# Minibinder variants against a DMP19 domain protein

The binder covers a mostly helical surface of the DNA mimic protein DMP19 C-terminal domain-containing protein from Prevotellaceae. The binder has 66 residues: its first helix lies along a largely nonpolar stretch of this surface, and its second faces a neighboring group of arginines.

Target sequence: MIDVKVKDNDIRKAVEKGMDSFVQVFVDVIGNAIDNKLTLETMQQLNSDQITLLAWSYLHQEVMDGGYVQLIYNGYGAFIFKNPFAVAMRNWGIRELYTHVRHSKKYYEKYHEAIEAVESDEDFMALYEQMPEFDEFDDEFVVNEERWTAMIAAYIDDHIENFATIE

Starting binder sequence: SKTRAEIIEELKMIRLFLLQIYAELEKAYAQAVKDGDKDEMEEVRNELIELWQDLQEIKEKLEALQ

A model of the two together, with the target as the first chain:
Amino acid sequence: MIDVKVKDNDIRKAVEKGMDSFVQVFVDVIGNAIDNKLTLETMQQLNSDQITLLAWSYLHQEVMDGGYVQLIYNGYGAFIFKNPFAVAMRNWGIRELYTHVRHSKKYYEKYHEAIEAVESDEDFMALYEQMPEFDEFDDEFVVNEERWTAMIAAYIDDHIENFATIE
Amino acid sequence: SKTRAEIIEELKMIRLFLLQIYAELEKAYAQAVKDGDKDEMEEVRNELIELWQDLQEIKEKLEALQ
Repeated sequence: MIDVKVKDNDIRKAVEKGMDSFVQVFVDVIGNAIDNKLTLETMQQLNSDQITLLAWSYLHQEVMDGGYVQLIYNGYGAFIFKNPFAVAMRNWGIRELYTHVRHSKKYYEKYHEAIEAVESDEDFMALYEQMPEFDEFDDEFVVNEERWTAMIAAYIDDHIENFATIE
Repeated sequence: SKTRAEIIEELKMIRLFLLQIYAELEKAYAQAVKDGDKDEMEEVRNELIELWQDLQEIKEKLEALQ
């Protein structure tokens, strides 16, 4: 296990900016500790809460930018849907996000091979019309993402020692 | 287009995270038993079964690739 460190002043500054900035401080220090390279070797140095937070960061970034089709196209689908991310959210007490990921997982399973096989931007853009089932989950994520971010921030705040050592 | 080595690494990373969460769920089950919370016991048991099935699927895929 690596010793991930965070400066107290960086936490305090981020809290003043908002809950998303607070979450991002911890995402950043964990990422920096593994040189922003999530591999089998670096993942073995992290605990489940740290890995879960990185998974949230990828999920949030990709879905807010281009939805679940983009998340899968960019190679994050297995990390979100084959890793037990939803179960981790249940354990954190974020049951609506748990339910959301579980309900969308069947469309990941139905479509991920087709999405992952696409090699051109033109073919990628066509996927959105071919796979409309993701639209409602993209919309649900956008509607709830601020609240889910706040719940993740609350979990980190209650369990700071699981994410980093304050120095 | 992932190489065979990249697929094997991905499966092992999934397995690693899954085993960690499985261990957390076993602790959650023990706590639900101690609390007498039968609804939580049932929910956690169902999740343990699903994760165990995911572990078996990964094992089969790794055996086919290695």

All structures and binding effects described here are computed, and none has been measured. Mutations are always in the binder, and each variant is made from, and compared with, the best design so far.

## The middle of the first helix

The first variant has valine in place of Phe17 and isoleucine in place of Gln20. Phe17 sits among the target's Met43, Ile51, Thr52, Pro84 and Phe85, while Gln20 hydrogen-bonds to the backbone of target Leu46 and rests against Ser48. Predicted binding is much weaker, and no reliable bound structure emerges. Losing the ring, the hydrogen bond or both could be responsible.

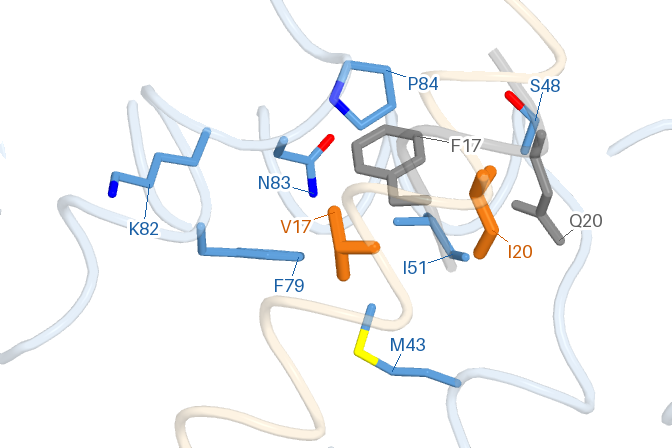
Valine in place of Phe17 and isoleucine in place of Gln20 near target Met43, Ser48 and Ile51, with old side chains gray, new ones orange and target residues blue. These views use one predicted model apiece and draw its polar contacts as dashes; some don't hold up in repeat predictions, and the text doesn't count them.

Serine in place of Gln20 changes only the partner of target Leu46 and Ser48. This is predicted to impair binding severely, leaving the binder's placement uncertain. Serine is probably too short to reach the same backbone.

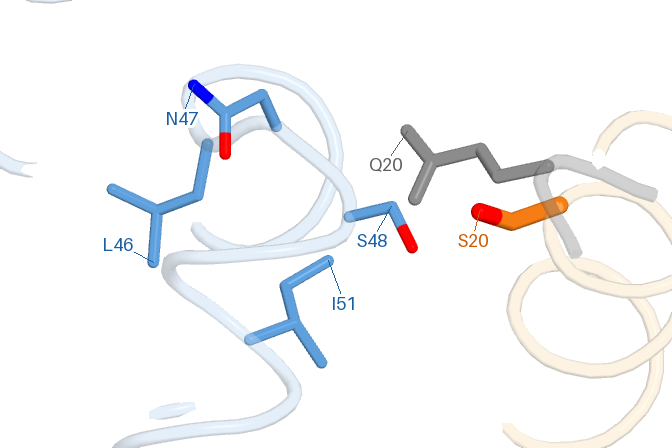
Serine in place of Gln20, near target Leu46 and Ser48.

Arginine in place of Ile14, which lies against target Lys82, is predicted to boost binding greatly and is carried forward. Arg14 keeps that contact, and binder Lys61 no longer sits close to the like charge of target Lys82. A long polar side chain may suit this spot better than a branched nonpolar one, though the contacts do not settle why.

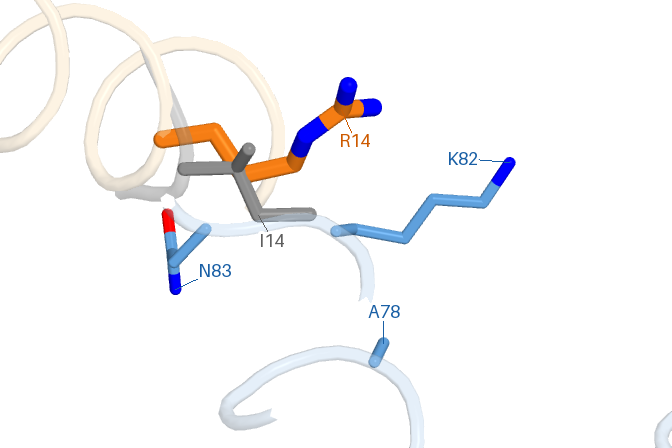
Arginine in place of Ile14, near target Lys82 and Asn83.

## Polar contacts on both helices

On the second helix, lysine in place of Glu47 replaces a residue that hydrogen-bonds to target Tyr98 and forms a salt bridge with Arg102. Predicted binding is far weaker, with no dependable model of the complex. The target's nearby arginines likely repel the new positive charge.

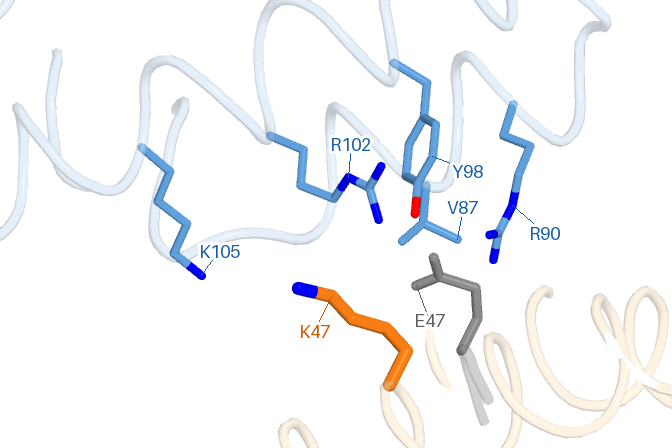
Lysine in place of Glu47, near target Arg90, Tyr98 and Arg102.

The next variant puts glutamate in place of Gln20, which now hydrogen-bonds to the backbones of target Leu46 and Ser48. The mutation is predicted to diminish binding sharply. Glu20 keeps the bond to target Ser48 but loses the one to Leu46, plausibly because a carboxylate cannot donate a hydrogen to a backbone carbonyl.

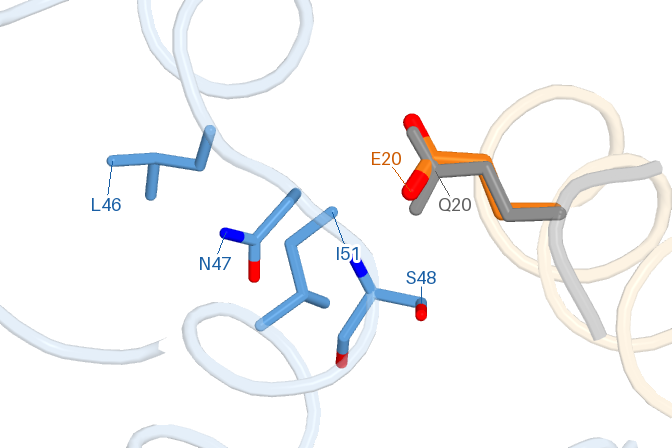
Glutamate in place of Gln20, near target Leu46 and Ser48.

## Around target Pro84 and Arg90

Leucine in place of Phe17 exchanges the ring lying against target Met43, Ile51, Thr52, Asn83 and Pro84 for a smaller nonpolar group. It is predicted to weaken binding greatly, and the binder cannot be placed with confidence. The pocket seems to need the ring's size and shape as well as its hydrophobicity.

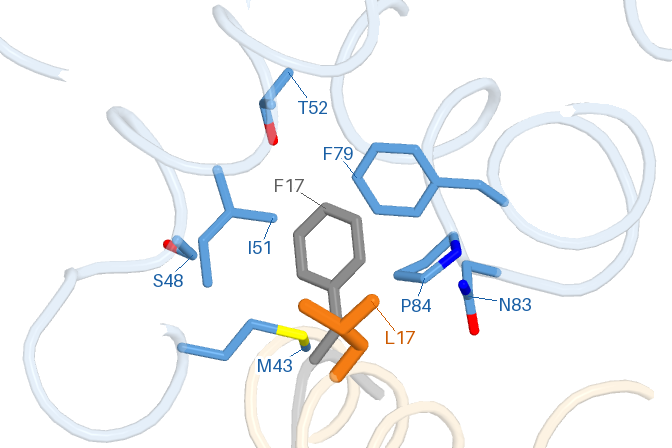
Leucine in place of Phe17, near target Met43, Ile51 and Pro84.

With arginine in place of Leu18, a neighbor of target Pro84, predicted binding is about the same, so leucine stays. Arg18 still meets that proline and adds a hydrogen bond to the backbone of target Lys82. Binder Gln20 loses its bond to target Ser48.

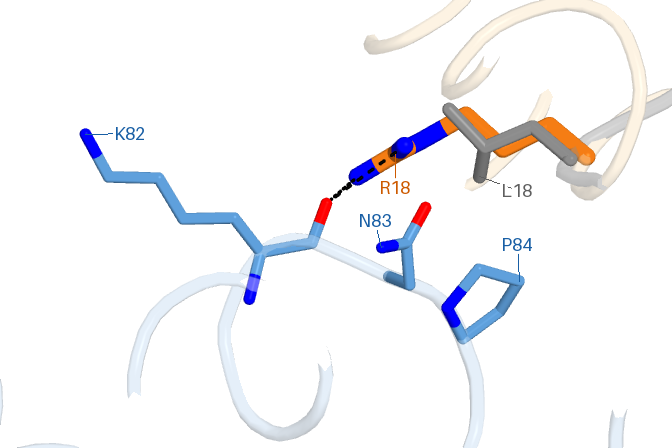
Arginine in place of Leu18, near target Lys82 and Pro84.

Aspartate in place of Glu43 shortens a side chain that forms salt bridges with target Arg90 and Arg95. Predicted binding hardly changes, and the mutation is set aside. Asp43 reaches only target Arg90, suggesting that the other bridge is dispensable.

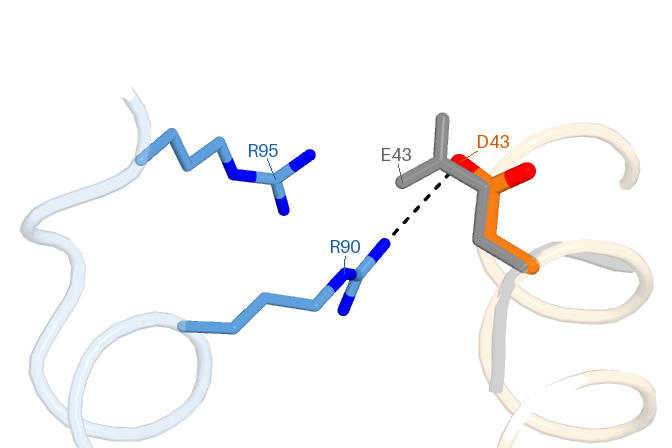
Aspartate in place of Glu43, near target Arg90 and Arg95.

Leucine in place of Ile21 reshapes the residue that fits against target Pro84, Val87 and Ala88. This is predicted to impair binding heavily, and no trustworthy bound arrangement results. Since the two side chains are isomers, the fit probably depends on where the chain branches.

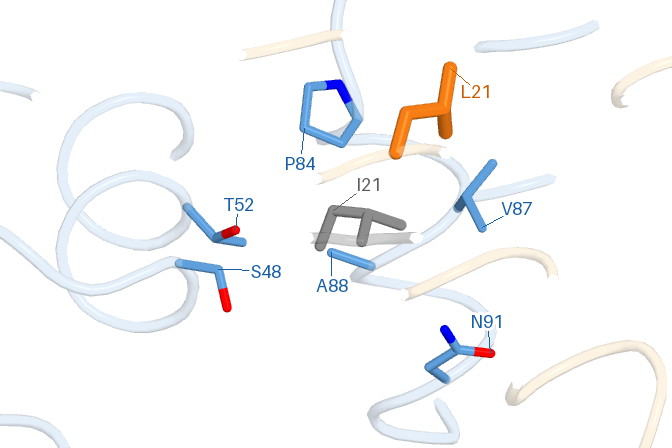
Leucine in place of Ile21, near target Pro84, Val87 and Ala88.

Threonine in place of Leu18 puts a smaller, polar residue beside target Pro84. Predicted binding is much stronger, and Thr18 joins Arg14 in the best design so far. Thr18 keeps the proline contact, while binder Phe17 loses it and binder Gln20 loses its hydrogen bond to target Ser48. These contacts do not explain the gain.

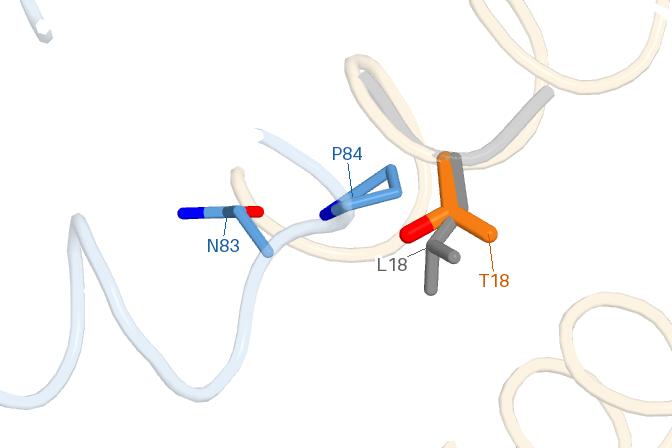
Threonine in place of Leu18, near target Asn83 and Pro84.

## The ends of the first helix and the patch at target Val87

One variant combines serine in place of Glu9 with isoleucine in place of Glu47. Glu9 hydrogen-bonds to the backbone of target Leu40, and Glu47 contacts target Val87, Tyr98 and Arg102. Predicted binding is essentially unchanged, and neither mutation is kept. Ser9 only grazes target Leu40, while Ile47 lies against target Val87 and Arg90. Nonpolar contact may make up for the lost polar bonds.

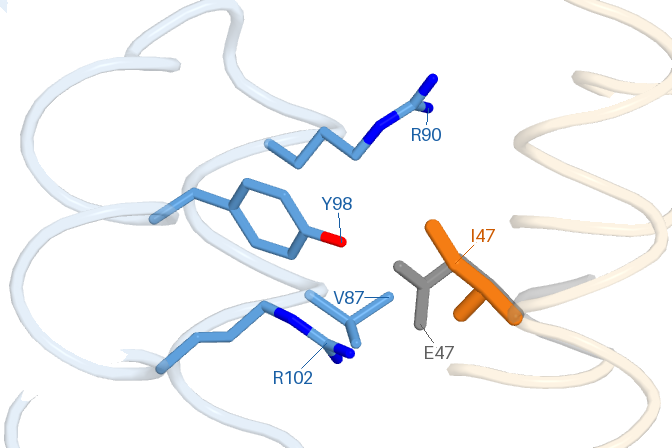
Isoleucine in place of Glu47, near target Val87, Arg90 and Tyr98.

Another pairs isoleucine in place of Ala28, which has no steady target contact, with leucine in place of Glu47, the partner of target Val87, Tyr98 and Arg102. Together they are predicted to improve binding, and both are carried forward. Ile28 reaches target Asn91, and Leu47 rests on target Val87 and Arg90. A broader contact surface is a plausible cause, but neither mutation can be credited alone.

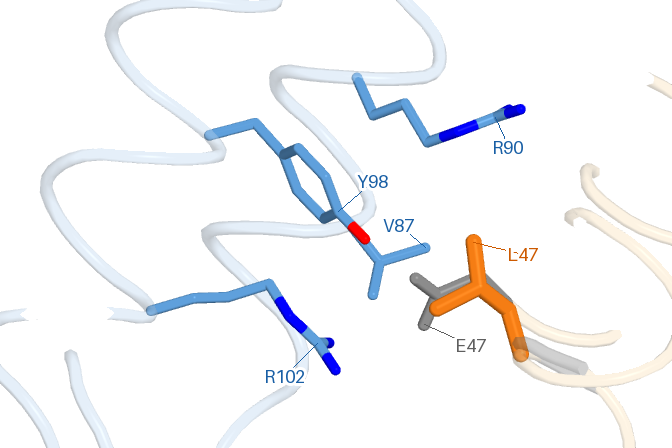
Leucine in place of Glu47, near target Val87 and Arg90.

Phenylalanine in place of Leu47 enlarges the residue touching target Val87 and Arg90. Predicted binding holds level, so leucine remains. The ring also reaches target Tyr98, a gain perhaps offset as binder Phe17 and Ile21 lose touch with target Ser48 and Ala88, respectively.

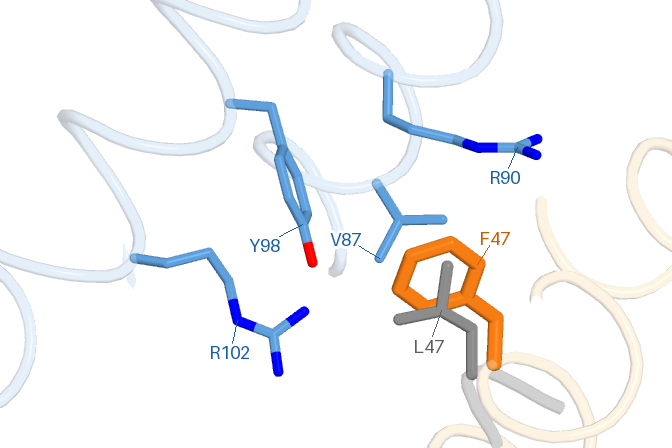
Phenylalanine in place of Leu47, near target Val87, Arg90 and Tyr98.

## The pocket at target Ile51 and the surrounding surface

Glutamate in place of Phe17 comes with threonine in place of Glu43. The ring contacts target Met43, Ser48, Ile51, Thr52 and Asn83, and Glu43 pairs with target Arg90 and Arg95. The variant is predicted to diminish binding drastically and yields no reliable complex. Putting a charge in a nonpolar pocket is the likelier cause, although the two effects are not separated.

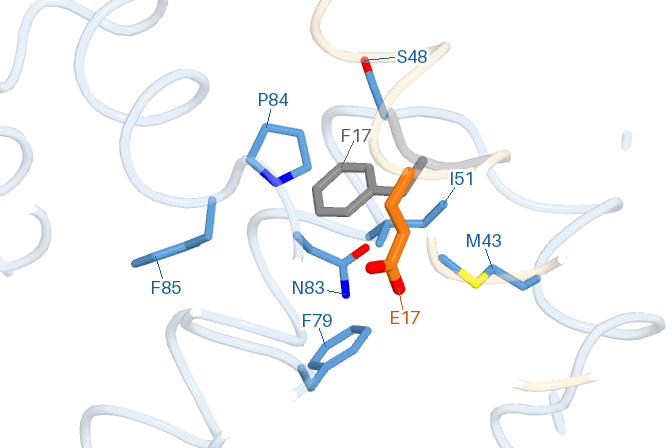
Glutamate in place of Phe17, laid onto the earlier design's pose near target Met43, Ile51 and Phe85.

Glutamine in place of Arg14, beside target Lys82, leaves predicted binding much as it is, and arginine is retained. Gln14 makes the same contact, so arginine's advantage over isoleucine probably does not depend on its charge.

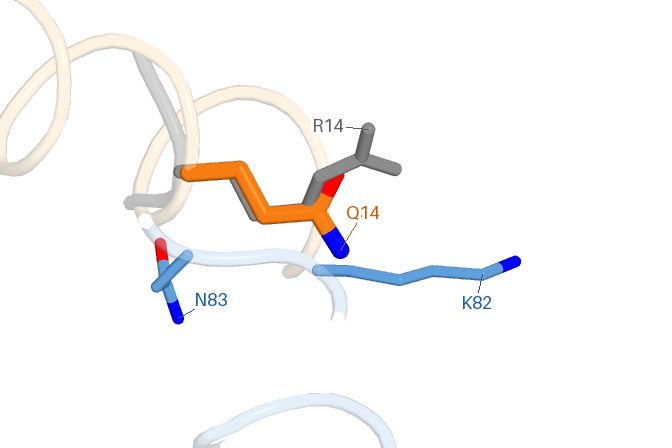
Glutamine in place of Arg14, near target Lys82 and Asn83.

Aspartate in place of Glu24 accompanies glutamate in place of Leu51. Glu24 just brushes target Ser48 and Asn91, and Leu51 sits against target Pro84. There is no appreciable change in predicted binding, and neither is adopted. Asp24 hydrogen-bonds to target Ser48 and Glu51 keeps the proline contact, suggesting some latitude at these positions.

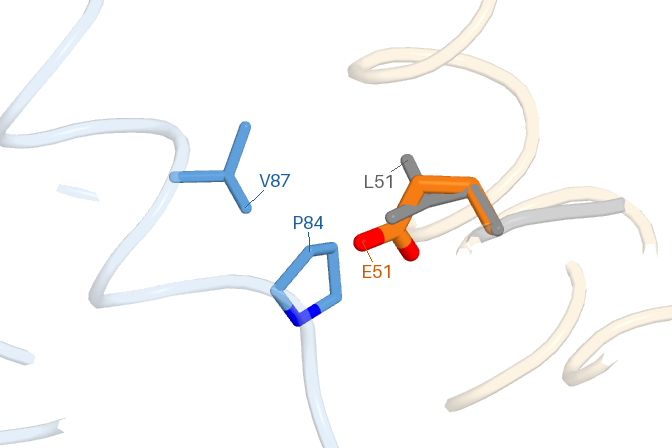
Glutamate in place of Leu51, near target Pro84 and Val87.

Glycine in place of Lys12 is combined with tyrosine in place of Gln20. Lys12 leans on target Leu40, while Gln20 engages target Leu46 and Ser48. Predicted binding stays similar, and the pair is not kept. Gly12 scarcely reaches target Leu40. Tyr20 preserves the backbone hydrogen bond to target Leu46 and lies along Asn47, Ser48 and Ile51. Like glutamine, it has both reach and a hydrogen-bond donor, which may be why it is tolerated.

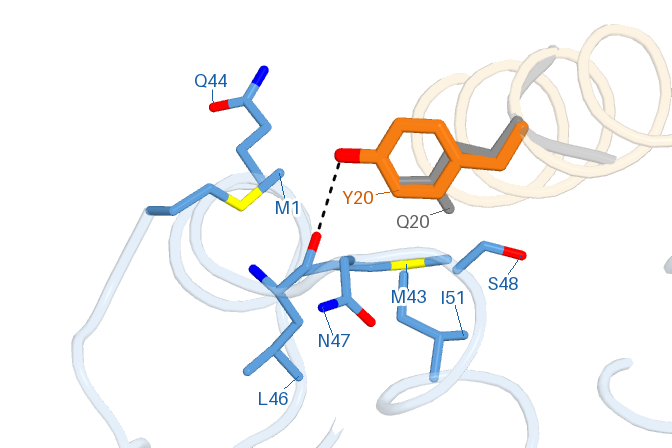
Tyrosine in place of Gln20, near target Leu46, Asn47, Ser48 and Ile51.

Leucine in place of Glu43 removes the charge that pairs with target Arg90 and Arg95. Predicted binding is again about the same, and glutamate stays. Leu43 makes only glancing contact with target Arg90. Binder Glu40 pairs with the same arginines and may make the lost bridges redundant.

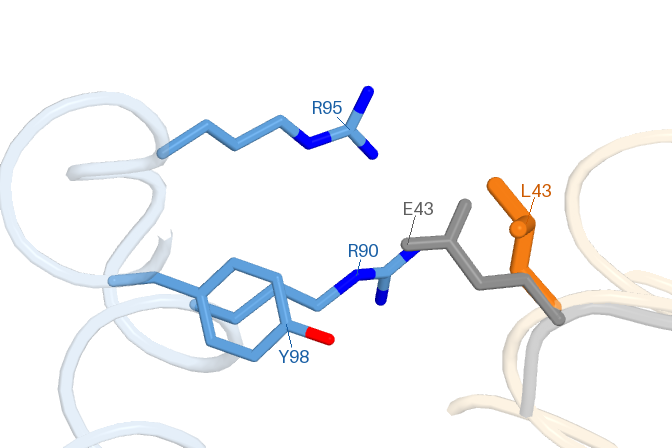
Leucine in place of Glu43, near target Arg90 and Arg95.

## The whole interface

The best design overall carries Arg14, Thr18, Ile28 and Leu47. Its interface is modelled with confidence, and its predicted binding is much stronger than that of the starting design.

Final binder sequence: SKTRAEIIEELKMRRLFTLQIYAELEKIYAQAVKDGDKDEMEEVRNLLIELWQDLQEIKEKLEALQ

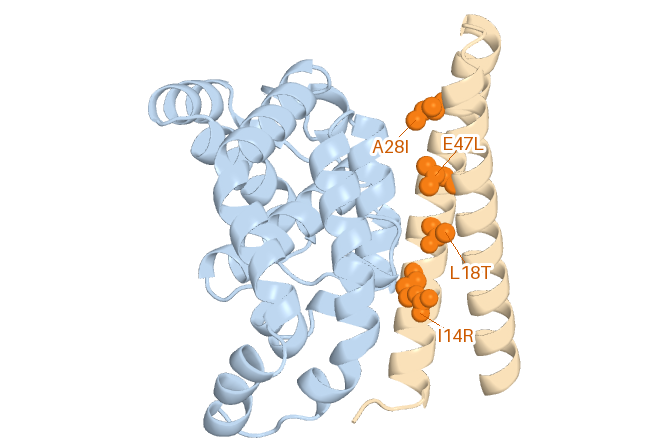
The final complex, with the target pale blue, the binder pale orange and side chains that differ from the start as orange spheres.

The predictions favor an interface carried by binder positions 17, 20 and 21. They call for phenylalanine at 17 in the pocket by target Met43 and Ile51, a long hydrogen-bond donor at 20 for the backbone of target Leu46, and isoleucine at 21 against target Pro84 and Val87. Around these, they favor arginine or glutamine at binder position 14, threonine at 18, and isoleucine at 28 together with leucine at 47. The salt bridges from positions 43 and 47 appear replaceable. The changes to avoid are a smaller or charged residue at 17, serine or glutamate at 20, leucine at 21, and lysine at 47 among the target's arginines.